Our target is a ferritin-like domain-containing protein from a Solirubrobacterales bacterium, with this sequence: MTLTLTGAATGLGLAAPASADTPAPSDAELLSKTLEVERLMVFAYERVFASGVLSPGVQHAITPYLGHERAHVSAVAGALARLGAAAPSGPLSLEEASAALNQHHLSDRFTDLHTEHDGLKLLIDIESVAEGASYTPIKDLRRPELIQLCARIMACEAQHWTMLSGLSNPGEYVKAIPWPYVYGSE

We start from this 70-residue minibinder: MDEKLYEQVKALAIEAEKDGNFYVFKFATLENMNKGKDLIKENIPPKEVVMVAIPIEGGYFEIVVRILNQ

Computed backbone of the complex, before any changes:
Amino acid sequence: MTLTLTGAATGLGLAAPASADTPAPSDAELLSKTLEVERLMVFAYERVFASGVLSPGVQHAITPYLGHERAHVSAVAGALARLGAAAPSGPLSLEEASAALNQHHLSDRFTDLHTEHDGLKLLIDIESVAEGASYTPIKDLRRPELIQLCARIMACEAQHWTMLSGLSNPGEYVKAIPWPYVYGSE
Amino acid sequence: MDEKLYEQVKALAIEAEKDGNFYVFKFATLENMNKGKDLIKENIPPKEVVMVAIPIEGGYFEIVVRILNQ
């Protein structure tokens, strides 16, 4: 059985200084972590929308982002299936989502949504997690089409982050580079 | 990435990191990020690279690059 995790994983070199002592993640292992993050993104948007804290105008403006996150889940799960790997489907429970959020040091904010600011800040923070989670797959995935998928997801999350930041902090548009009125920042 | 190209993009950046086929360049301005992006596009065929250019926290900008044909 030369297809042990050690044999297959060593070709990926994904654990930076620990790659020699720890098996490197496979493409399937990298995408499984990506899928976990994307499922959390879907849960977060659904939870914030259901909470009622967003004004109708703000919710209307960002409603398409939930659709984008659902498309990310489908694309990553599809990629996992093509690799012959498990692609857990279906929504996270609140318990699963809260545990995932705590792993990213964002505490139990799904049960403590009281204001529009709470909702927007939670989404901004989780988009930052998603953006940051994209570096390792882009660095370490082996298949070009998977690298491209994760790069496109990263770009999407950065655009979401930018737009959410602009909605939460009007006048700080230096941080929203696709925004037409962010030019002129010094 | 060719070393000359790397140094040209790094000269526009405030920080640059490389790790094998993976590069991250950080820029203080959108203008410099776009110049770095154009340098890479002009010198590496599209089929040989994955590149994403993004805003990041603090009012900075990044280009993340993965070279494909190594």

The binder lays its β-sheet across a helical face of the target. Along its third strand, V50, V52, I54 and P55 cover a largely nonpolar stretch that includes the target's I147, A151, M154, A155 and A158. Nearby, the binder's F22, V24 and V64 meet the target's Y135, I138 and K139, with polar contacts from D19, E62 and R66. Toward the edges, the binder's F61 rests on I177 in the target's C-terminal tail, and its L68 on P144.

Every structure and binding outcome here is computed, and none is measured. Each variant is made from the best design so far, which I'll call the working design, and is compared with it.

We begin with E57I, in the binder's third strand, where the glutamate only grazes the target's W161. Predicted affinity following this substitution turns out far lower. The variant has no reliable bound pose, and so faint an original contact doesn't explain why. Perhaps a branched, nonpolar side chain fits this end of the strand poorly.

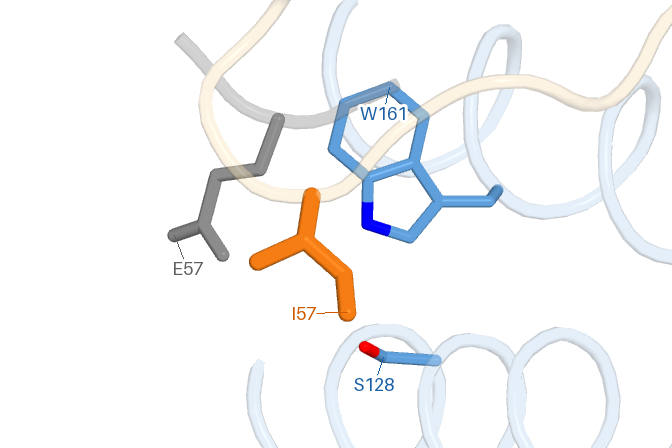
E57I beside the target's S128 and W161, with the old side chain in gray, the new one in orange and target residues in blue. Throughout, dashed lines are the polar contacts of just the one model drawn; the description keeps to bonds found in a majority of the models.

Next is R66Y, in the fourth strand. The arginine hydrogen-bonds to the target's backbone at I138, K139 and L141, and lies against I147. The substitution sends predicted binding sharply downward, and no convincing complex emerges. Arginine can donate hydrogen bonds to several backbone carbonyls at once, which tyrosine's hydroxyl presumably cannot reproduce.

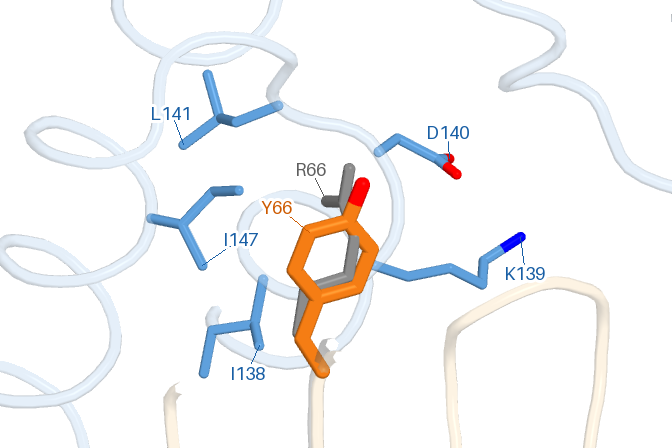
R66Y with the target's I138, K139, L141 and I147.

Now take V50D. This third-strand valine sits against the target's I147 and Q148. Grafting aspartate onto the working design here greatly loosens its modelled grip, leaving the pose uncertain. The likely cost is a charge pressed against a nonpolar surface, and aspartate also suits a β-strand less well than valine does.

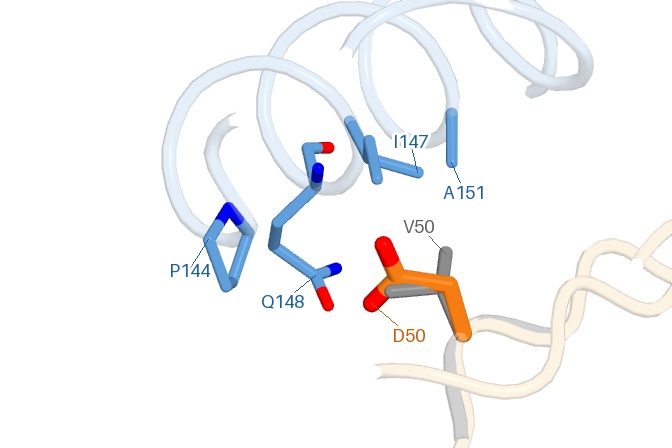
V50D with the target's P144, I147, Q148 and A151.

G59P changes a glycine at the start of the fourth strand that just brushes the target's K175. Against the working design, this variant has much lower predicted affinity. It finds no dependable pose. The chain reverses direction near here, and proline may forbid a backbone shape that glycine allows.

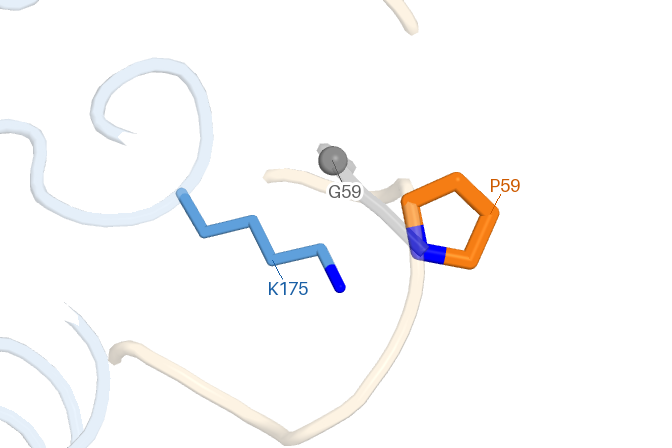
G59P near the target's K175.

G59A adds just a methyl group to that same glycine beside K175. Computed affinity turns out far lower, again without a trustworthy pose. Since even alanine has this effect, I infer that the position needs either glycine's backbone freedom or the room left by having no side chain.

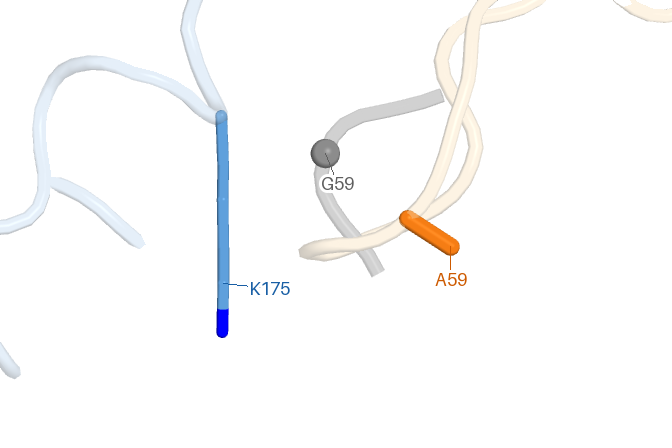
G59A near the target's K175.

We move to the binder's second helix for K37A, where the lysine makes no lasting contact with the target. The direction of predicted binding is upward, and this variant becomes the working design. A37 packs against Y181 in the target's tail. Elsewhere, the binder's I44 gains a backbone hydrogen bond to Y183, its V52 reaches V182, and its F22 touches L3. Removing a long, charged side chain plausibly lets the tail settle closer against the binder.

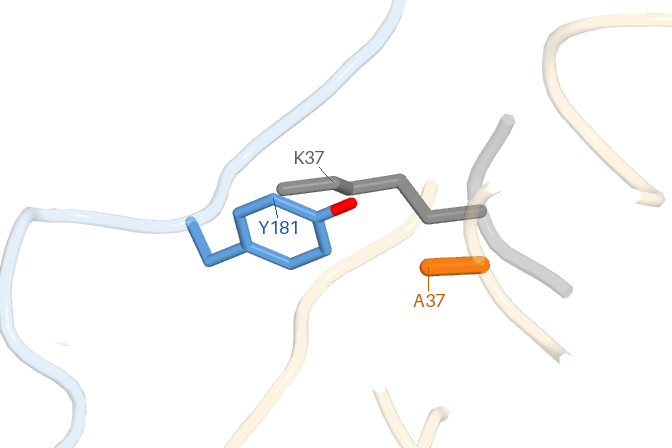
K37A next to the target's Y181.

With K37A in place, we try Q70R at the binder's C-terminus, where the glutamine has no persistent partner on the target. Adding it leaves the modelled grip about the same, so we keep glutamine. The arginine finds no partner either, probably because it stays in solvent. Elsewhere, the binder's P55 now packs against A158 and its E62 against Y135, without a clear benefit.

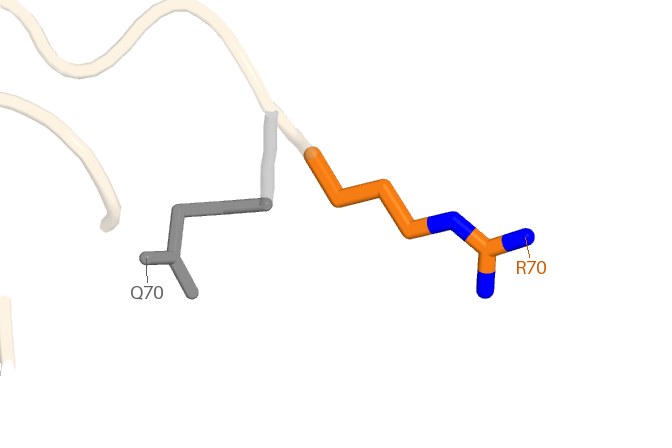
Q70R, with no target residue close enough to be drawn.

L30I alters a second-helix leucine that rests on the target's P178. This variant's predicted affinity is similar to the working design's, and leucine stays. Isoleucine makes the same contact, suggesting that either nonpolar shape can cover the proline ring.

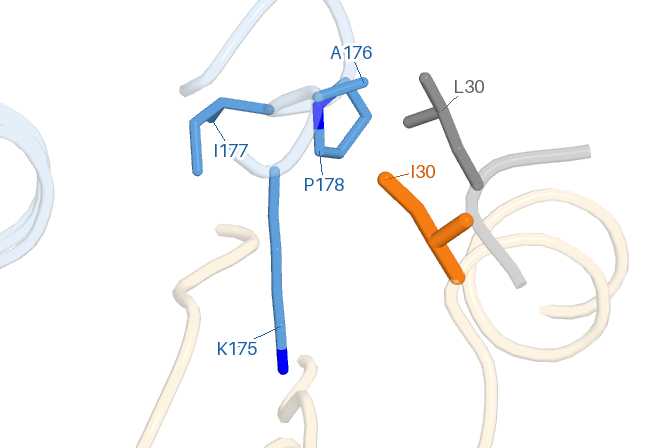
L30I beside the target's K175, A176, I177 and P178.

A turn along that helix comes M33E, replacing a methionine that leans on the target's I177. Expected affinity comes out far lower, and the variant cannot be placed on the target with confidence. Methionine offers I177 a flexible, greasy surface, whereas glutamate would probably have to shed water there with no charge to compensate.

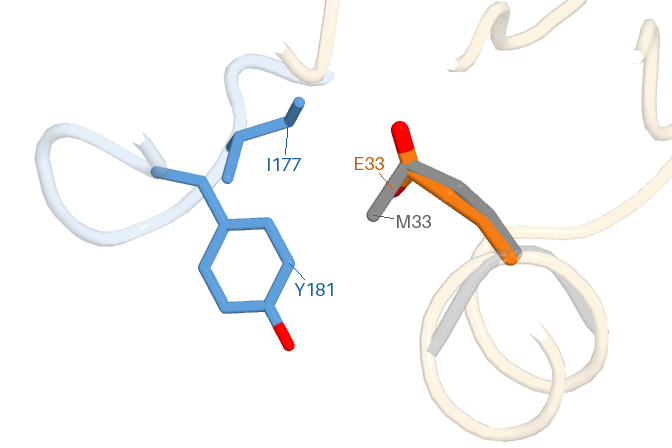
M33E with the target's I177 and Y181.

Now consider A53G, in the third strand. The alanine shares a backbone hydrogen bond with the target's Y181 and also packs against that residue. Predicted binding moves upward, and the working design now carries both K37A and A53G. Glycine keeps the hydrogen bond but gives up the packing, and the binder's F22 loses its contact with L3. Those losses don't explain a gain. One possibility is that removing the methyl lets the tail pair more comfortably with the strand, even though glycine is usually a poor strand former.

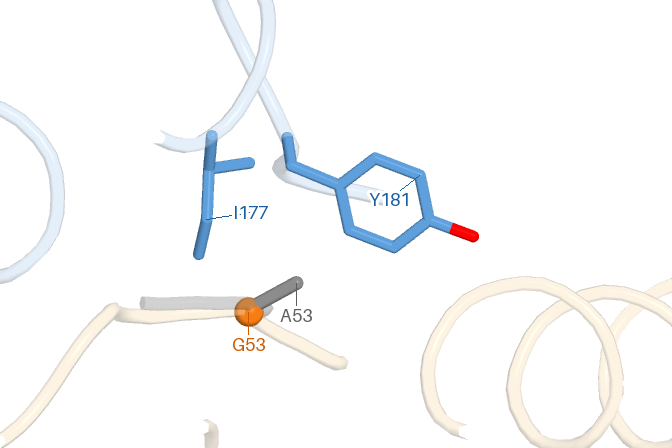
A53G with the target's I177 and Y181.

N21L falls in a binder loop, where the asparagine has no regular contact with the target. Grafting it onto the working design leaves the modelled grip essentially unchanged, and we don't keep it. Leucine also stays clear of the target, while the binder's M33 loses its packing against I177. Extra nonpolar surface seems to offer little when nothing faces it.

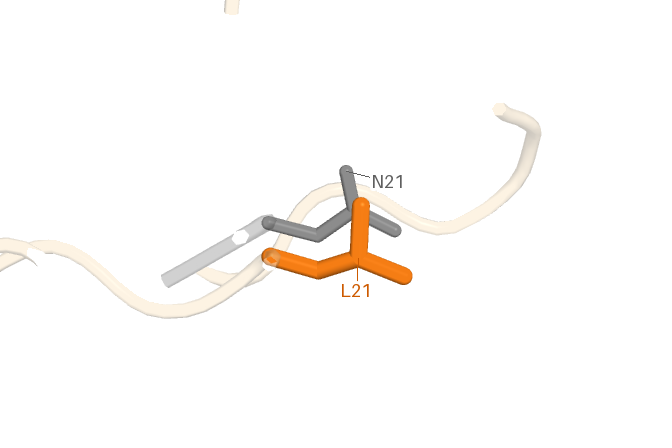
N21L, with no target residue near enough to show.

We return to the fourth strand with R66I. The arginine still bonds to the target's backbone at I138, K139 and L141, and presses against K139 and I147. This variant falls far below the working design in predicted affinity and has no settled pose. Isoleucine suits a strand, but its side chain cannot donate hydrogen bonds, which is the likely problem.

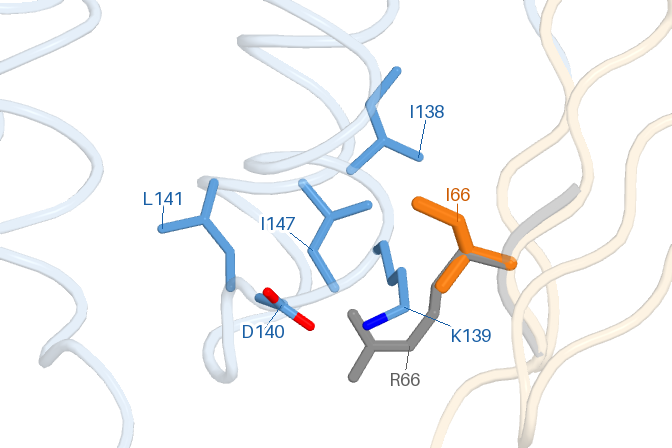
R66I with the target's I138, K139, L141 and I147.

F22Y adds a hydroxyl to a second-strand ring that nestles against the target's Y135, I138 and K139. Computed affinity turns out much lower, with no reliable complex. I would infer a snug site, with little room for an extra polar group or no partner to satisfy it.

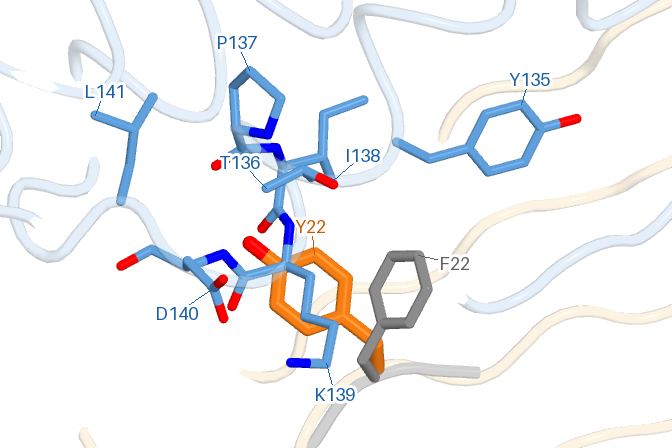
F22Y among the target's residues from Y135 through L141.

Next comes D19I, in the first strand. The aspartate lies against the target's K139 and forms a salt bridge with it. Predicted binding heads steeply downward, and the pose becomes uncertain. Isoleucine cannot pair with the lysine's charge, so the lost salt bridge is the natural suspect.

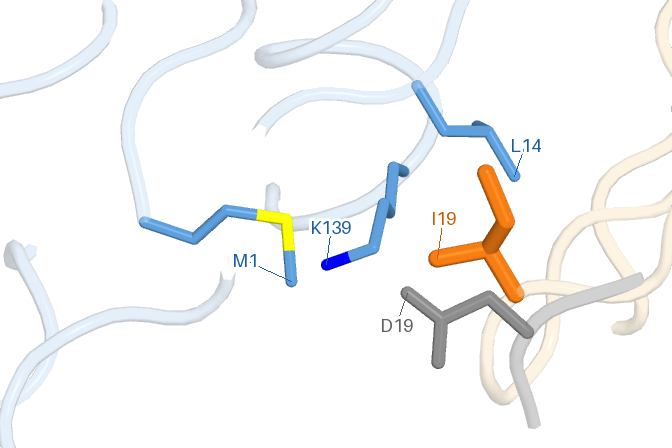
D19I with the target's M1, L14 and K139.

E57P revisits the third-strand glutamate that skims the target's W161. Grafting proline here leaves the modelled grip about where it was, so the working design keeps glutamate. P57 does pack against W161, but the added contact brings no clear gain. Because proline is tolerated and isoleucine is not, the charge appears dispensable, and local shape may matter more.

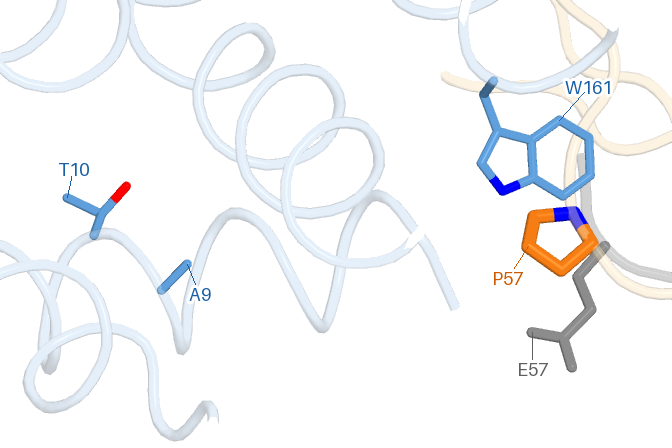
E57P with the target's A9, T10 and W161.

R66G removes the side chain that reaches the target's backbone at I138, K139 and L141 and lies along K139 and I147. Relative to the working design, predicted affinity is far lower, and no credible pose appears. An aromatic ring, a branched chain and no side chain now give the same result, which points to arginine's reach and hydrogen bonding as the requirement.

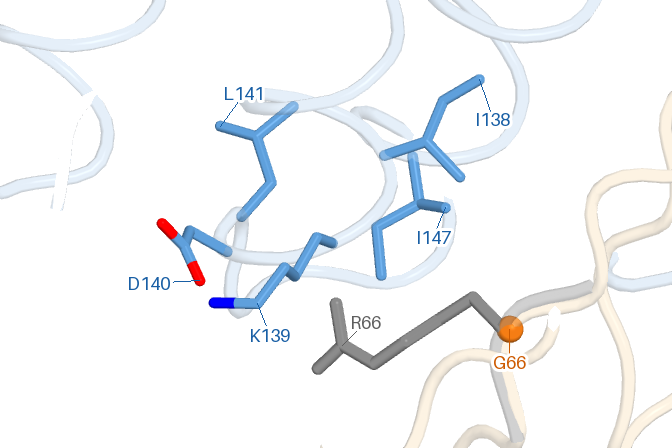
R66G with the target's I138, K139, L141 and I147.

P46T sits in the loop before the binder's third strand. The proline packs against the target's Y183 and shares a backbone hydrogen bond with S185. Expected affinity turns out much lower, and the variant lacks a well-defined pose. Threonine could in principle keep that bond, so the loss probably reflects proline's rigidity or the fit of its ring against the tyrosine.

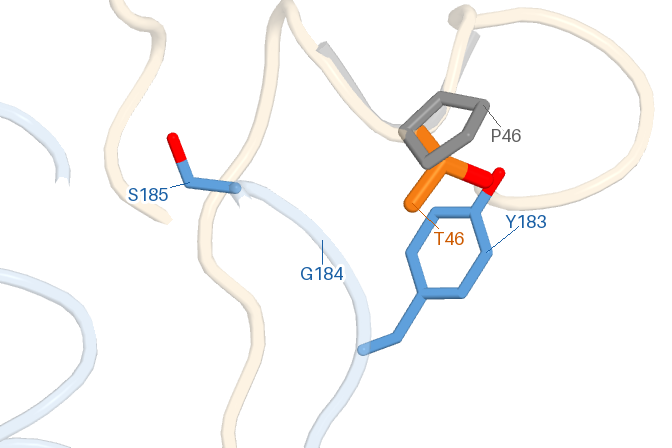
P46T with the target's Y183, G184 and S185.

F22M puts a flexible chain in place of the ring that meets the target's Y135, I138 and K139. The direction of predicted binding is sharply downward, with no dependable pose. Methionine is nonpolar too, so greasiness alone seems insufficient. Together with tyrosine, it suggests a site fitted to a flat, unsubstituted ring.

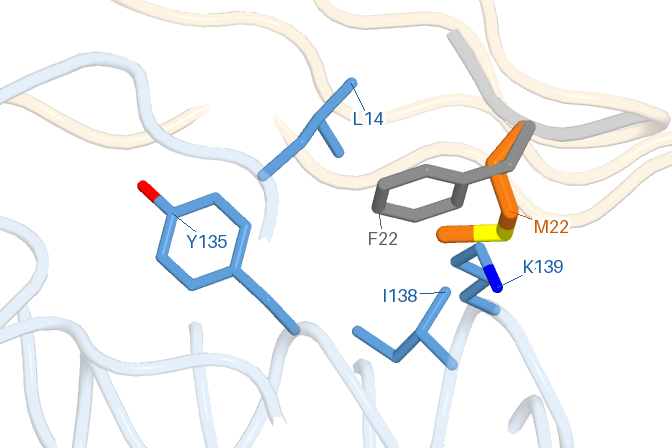
F22M with the target's L14, Y135, I138 and K139.

The best design overall carries K37A and A53G. It is predicted to bind far better than the start, and its interface is modelled with confidence.

Here is its sequence: MDEKLYEQVKALAIEAEKDGNFYVFKFATLENMNKGADLIKENIPPKEVVMVGIPIEGGYFEIVVRILNQ

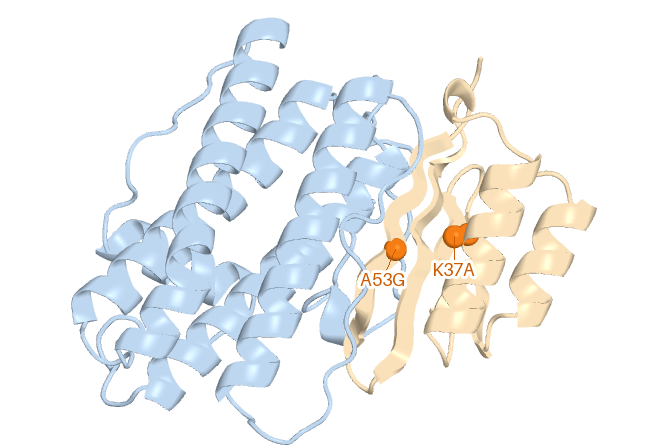
The whole final complex, with the target in pale blue, the binder in pale orange and the side chains that differ from the start as orange spheres.

So what does this target want from a binder? On its helical face, the predictions favor a nonpolar sheet surface, with the binder's V50 against I147 and Q148, and V52, I54 and V64 covering the patch around A151 and M154. Of these, only V50 is tested. Around the target's Y135 through L141, they favor particular side chains: phenylalanine at binder position 22, aspartate at 19 to pair with K139, and arginine at 66 to bond to the backbone.

The target's tail supplies the other main part of the modelled interface. Its Y181, Y183 and S185 form backbone hydrogen bonds with the binder's third strand and the loop before it. Here the predictions favor making room, with alanine at binder position 37 and glycine at 53. They also favor proline at 46, methionine at 33, and either leucine or isoleucine at 30.

They argue against putting acidic side chains at the nonpolar positions 33 and 50, replacing the binder's G59, or placing isoleucine at 57. The substitutions tried at 21 and 70, out of the target's reach, make little predicted difference. Both predicted gains come from shortening a side chain beside the target's Y181.